# Replacements in a minibinder against a pentapeptide repeat-containing protein

The binder covers a largely helical surface on a pentapeptide repeat-containing protein from Actinomycetes, where aromatic and aliphatic side chains lie among charged ones. The binder has 82 residues and presents two helices joined by a loop. All structures and binding changes described here are computed from modelled interfaces, not measured.

Target sequence: MSQTLFGGTSWKERPDTSADMFGTFAVVRQLHEMLWYLVEAAELTTMSDLAEQVNELRSEILRTLDDDASSILAADVASIRADARSTLIEVSEEARGGYAAAAAAAAASAGVSELHPAADLVGRDLRSVRLCGADLRGAYLIAADLRRGDLAGVDLLGADLRDARLDGADLSRALFLTQLQVDAAQGDGATVLPPALRRPRHWLG

Starting binder sequence: MEEEKEERLEELAEEMAEVLAEFFEEKRALRRILREIRKSNGSSGFSSEDYEELREIWDKIQELEEEFEELMEEFLEELESQ

Each candidate is made from, and compared with, the parent sequence, meaning the best design up to that point.

## A13V+Y51F

Binder A13, in the first helix, rests against target W11. Binder Y51, in the second, hydrogen-bonds to target E43 and contacts P195 and A196. With A13V+Y51F in place, the target is predicted to be engaged about as well as by the parent sequence, which is kept. V13 only grazes target W11 and M21, while F51 retains A196 alone. The tyrosine's hydrogen bond may be dispensable, although the two replacements could offset each other.

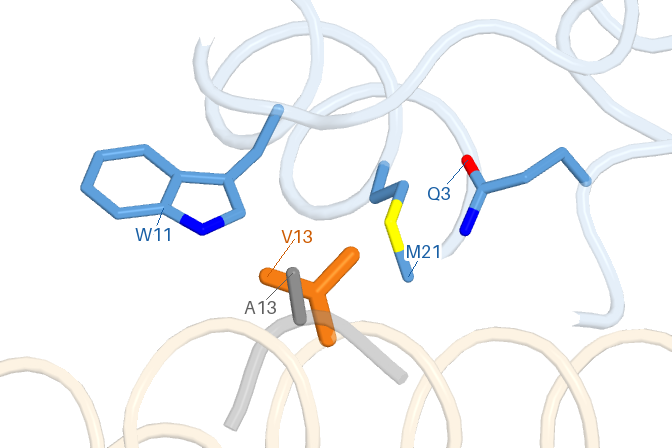
A13V with target Q3, W11 and M21, showing the old side chain in gray, the new one in orange and target residues in blue. Dashes in these pictures mark polar contacts in a single prediction; only those that persist from model to model count as bonds in the text.

## E65N

Binder E65, in the second helix, lies against target F25 and R29. After E65N, the binder is predicted to bind about as before, and the replacement is not retained. The shorter, neutral asparagine keeps R29 but leaves F25, which binder L20 now contacts. A negative charge here appears unnecessary.

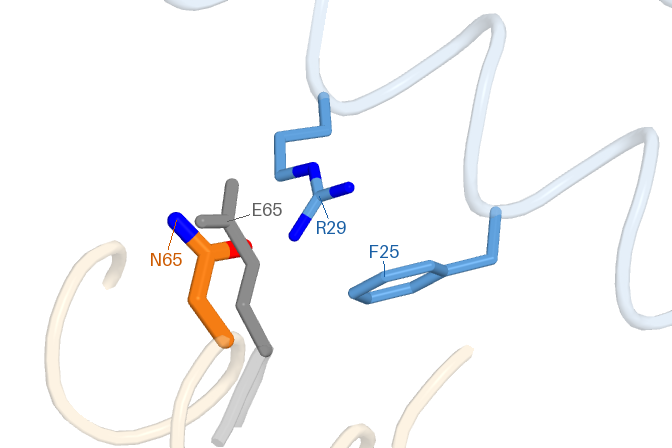
E65N with target F25 and R29.

## M16W+F23Y

In the binder's first helix, M16 contacts target M21 and F22, and F23 contacts target F25, V28 and H32. The predicted consequence of M16W+F23Y is weakened binding, so the parent sequence stands. Neither new residue can be placed reliably. A bulky indole or an added hydroxyl may fit this mostly nonpolar surface poorly, but their effects cannot be separated.

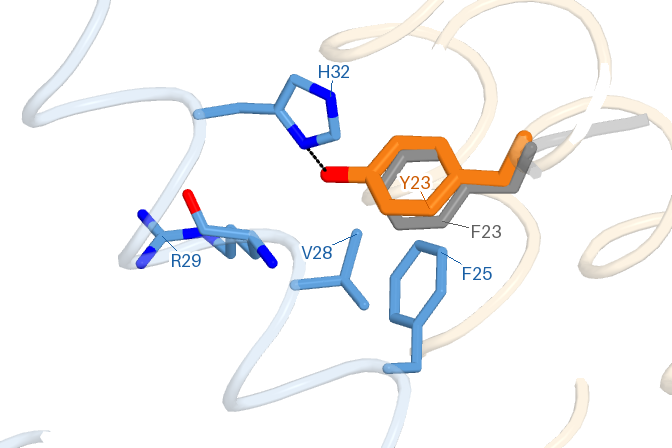
F23Y with target F25, V28, R29 and H32.

## E10W

Binder E10, early in the first helix, touches target L5 and W11. As a result of E10W, affinity is predicted to fall, and the candidate is discarded. The model gives no dependable arrangement for the tryptophan, so crowding by its rigid ring is only a possible explanation.

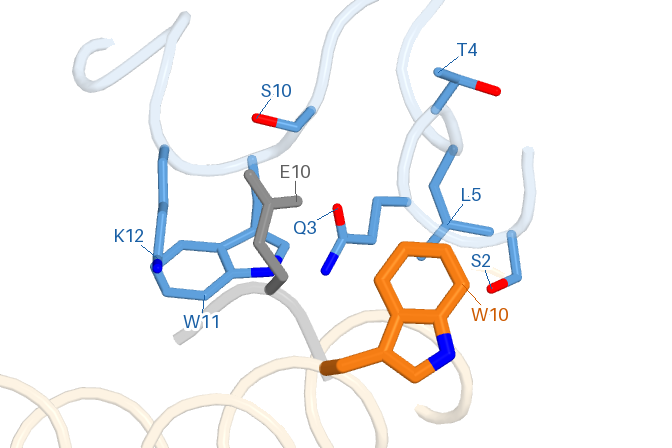
E10W with nearby target residues, including L5, S10, W11 and K12.

## E6T+M16D

Binder E6 forms a salt bridge with target K12, and binder M16 sits against target M21 and F22. With E6T+M16D in place, modelled engagement is poorer than with the parent sequence, which is kept. The new contacts are uncertain. Threonine cannot form the salt bridge, and aspartate would bring a charge to a hydrophobic patch; either could be responsible.

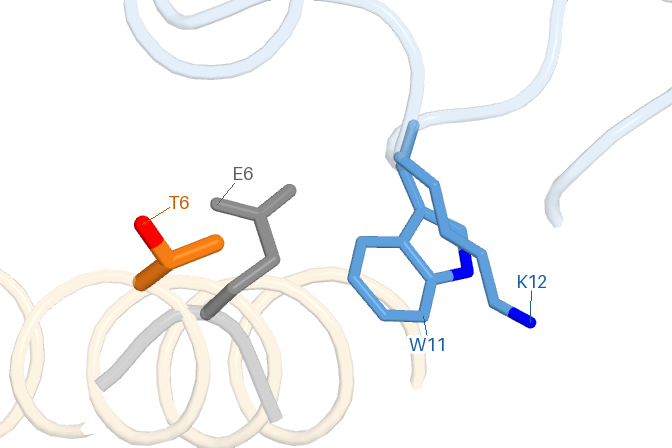
E6T with target W11 and K12.

## Q62V

Binder Q62, in the second helix, makes only marginal contact with target Q179 and L180. After Q62V, the binder is expected to bind much as before, though the valine's placement is unreliable and the result correspondingly doubtful. The glutamine may have contributed little to begin with. The replacement is not carried forward.

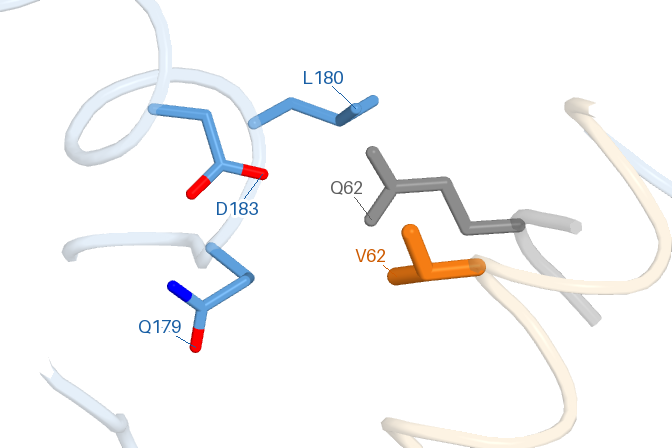
Q62V with target Q179, L180 and D183.

## R31K

Binder R31, in the first helix, lies along target L62 and forms a salt bridge with D66. The predicted consequence of R31K is strengthened binding, and this candidate becomes the parent sequence. Lysine keeps both interactions, so the local contacts do not explain the gain. Elsewhere, binder L20 picks up target L5 and F25, and binder F75 picks up target F22, perhaps reflecting a small shift in how the helices sit.

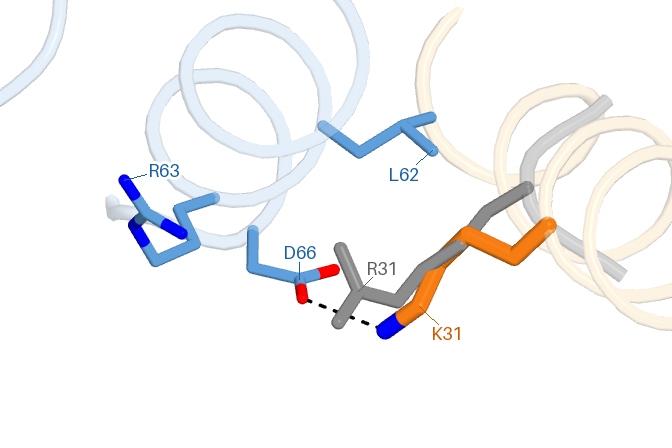
R31K with target L62, R63 and D66.

## L34W

In the parent sequence, binder L34, late in the first helix, contacts target R58. As a result of L34W, affinity is expected to be lost, and leucine stays. The tryptophan has no trustworthy modelled position. It may be too large for the space near target L35, V39 and L62.

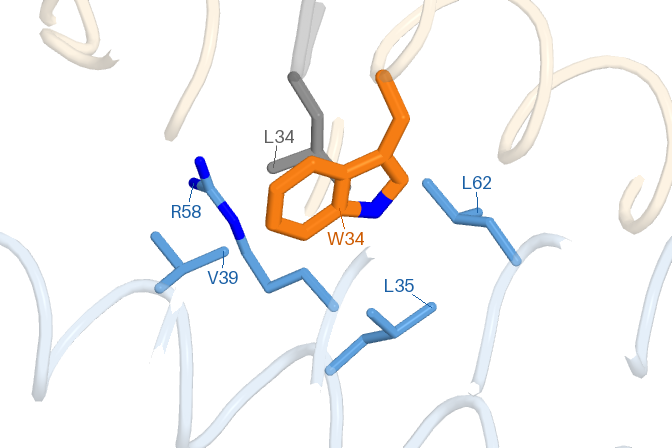
L34W with target L35, V39, R58 and L62.

## A21S+F46A

Binder A21, in the first helix, has no consistent target contact, whereas F46, in the binder's loop, rests on target V39 and E43. With A21S+F46A in place, the target is predicted to be engaged as well as by the parent sequence, which remains unchanged. S21 reaches target M1 and S2, while A46 makes no lasting contact. Either the loop's aromatic ring matters little or the serine compensates for its loss.

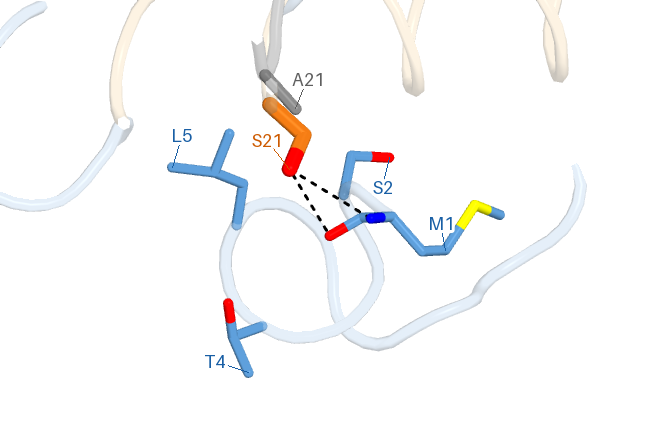
A21S with target M1, S2, T4 and L5.

## Y51H+Q62R

Binder Y51 now contacts target P195 and A196 without its earlier hydrogen bond, and binder Q62 touches target L180. After Y51H+Q62R, the binder is predicted to bind more tightly, and both replacements enter the parent sequence. H51 hydrogen-bonds to target E43 while staying against P195, and R62 lies against target Q179. Binder F68 also gains target M21. Histidine may be better placed than tyrosine to reach E43, and arginine offers a longer reach than glutamine, but neither can be credited alone.

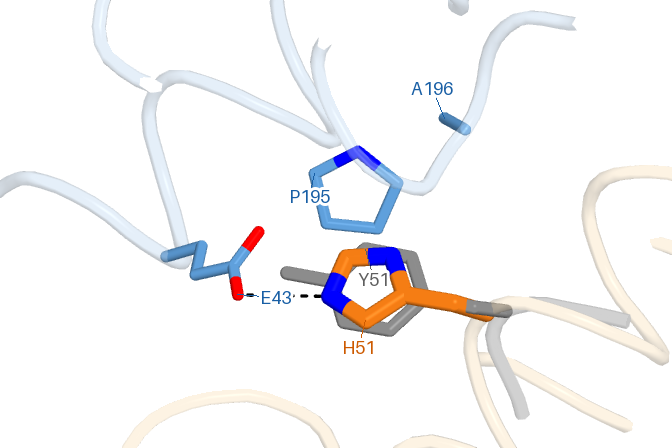
Y51H with target E43, P195 and A196.

## A13M

Binder A13 still offers only a methyl group to target W11. The predicted consequence of A13M is stronger binding, and the replacement is carried forward. Methionine contacts target T17, S18 and M21 instead. Its long, flexible chain plausibly fills space that alanine and the short, branched valine cannot.

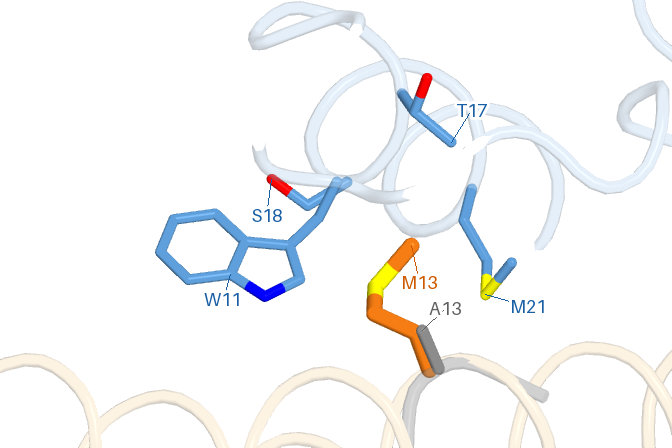
A13M with target W11, T17, S18 and M21.

## M13S+M72L

Binder M13 contacts target T17, S18 and M21, and binder M72, in the second helix, contacts target F22. As a result of M13S+M72L, predicted affinity drops sharply, and both methionines are kept. S13 touches only target W11. L72 retains F22, but binder F75 and L76 lose target S18 and F22, respectively. Shortening position 13 probably forfeits the earlier gain, although the branched leucine may also disturb its neighbors.

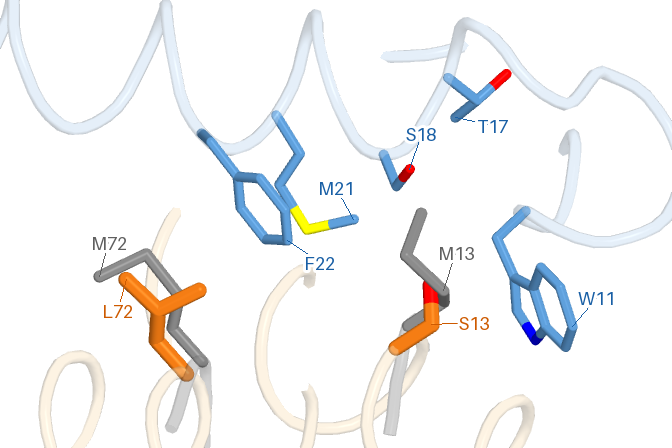
M13S+M72L with target W11, T17, S18, M21 and F22.

## F23L+F24L

Binder F23 lies against target F25, V28 and H32, while binder F24 only brushes target L65 and D67. With F23L+F24L in place, the target is predicted to be engaged far better, and this candidate becomes the parent sequence. L23 keeps the same partners, and L24 settles against target V28, L65 and I72. Binder L20 trades target M21 for T24. The smaller aliphatic side chains may let the helix seat more snugly than rings do, though the gain can be assigned only to the pair.

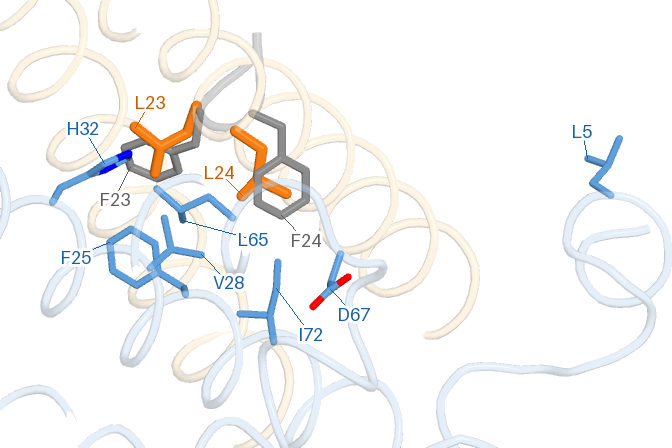
F23L+F24L with surrounding target residues, including F25, V28, H32, L65 and I72.

## A17M+L24W

Binder A17, in the first helix, touches target M21, and binder L24 contacts target V28, L65 and I72. After A17M+L24W, the binder is predicted to bind more loosely, so neither replacement is kept. M17 adds target F6. W24 contacts target L5, L65 and D66 and hydrogen-bonds to the L65 backbone, but gives up V28 and I72. Binder L79 also loses target W11. The indole may be too large for the leucine's hydrophobic site, although M17 could share the responsibility.

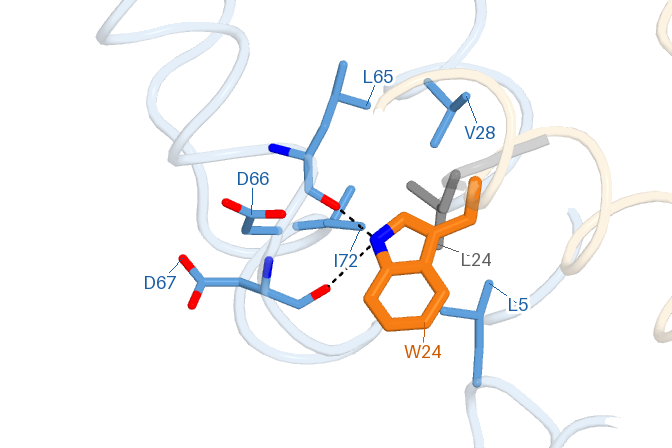
L24W with target L5, V28, L65, D66, D67 and I72.

## S44N

Binder S44, in the loop, has no persistent contact with the target. The predicted consequence of S44N is preserved binding, and the parent sequence is retained. Asparagine likewise stays clear of the target, which probably explains the tolerance. A new salt bridge between binder R38 and target E52 brings no evident benefit.

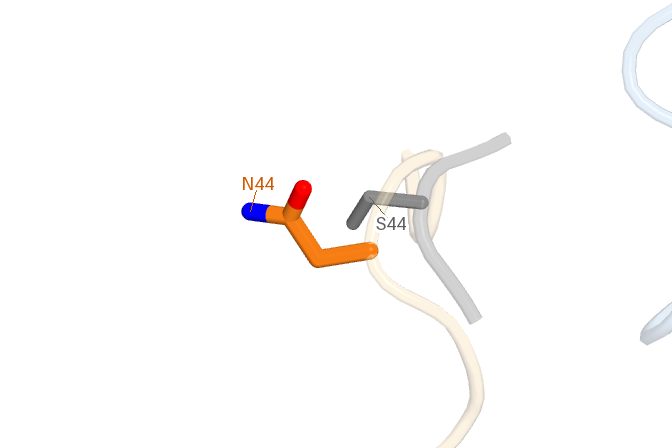
S44N, with no target residue near enough to be drawn.

## Final design

The best design carries A13M+F23L+F24L+R31K+Y51H+Q62R. It is predicted to bind far better than the starting sequence, and its interface is modelled with confidence.

Final binder sequence: MEEEKEERLEELMEEMAEVLAELLEEKRALKRILREIRKSNGSSGFSSEDHEELREIWDKIRELEEEFEELMEEFLEELESQ

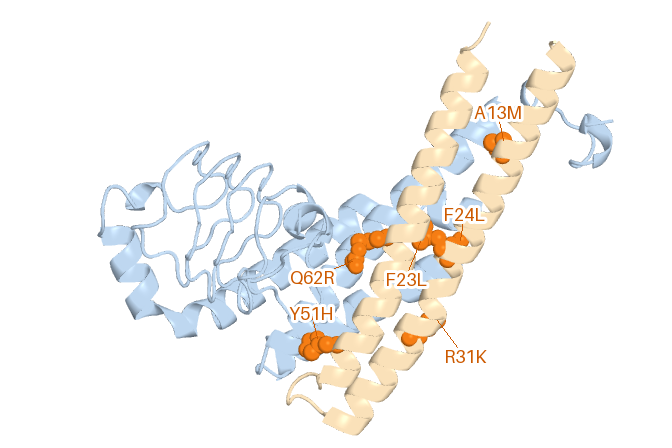
The final complex, with the target in pale blue, the binder in pale orange and side chains that differ from the start as orange spheres.

## What the target favors

The predictions favor flexible or moderately sized hydrophobic side chains along the binder's first helix. Methionine suits position 13, against target T17, S18 and M21. Leucines at 23 and 24 together cover target F25, V28, H32, L65 and I72, flanked by binder M16, L20 and L34. On the second helix, binder F68, M72, F75 and L76 surround target F22, and binder W58 meets target H32, L35 and W36, although none of these was varied alone.

Around this core, the predictions favor lysine at binder position 31, opposite target D66, and the pairing of binder H51 and R62, facing target E43 and Q179. Binder K27, D59 and E69 add untested salt bridges to target D66, R198 and R29, respectively. Binder positions 44 and 65 tolerate asparagine.

The predictions disfavor tryptophan at binder positions 10 and 34. Combinations that introduce tryptophan at 16 or 24, tyrosine at 23, aspartate at 16 or serine at 13 also fare worse, which suggests avoiding both excess bulk and polar groups on the hydrophobic face.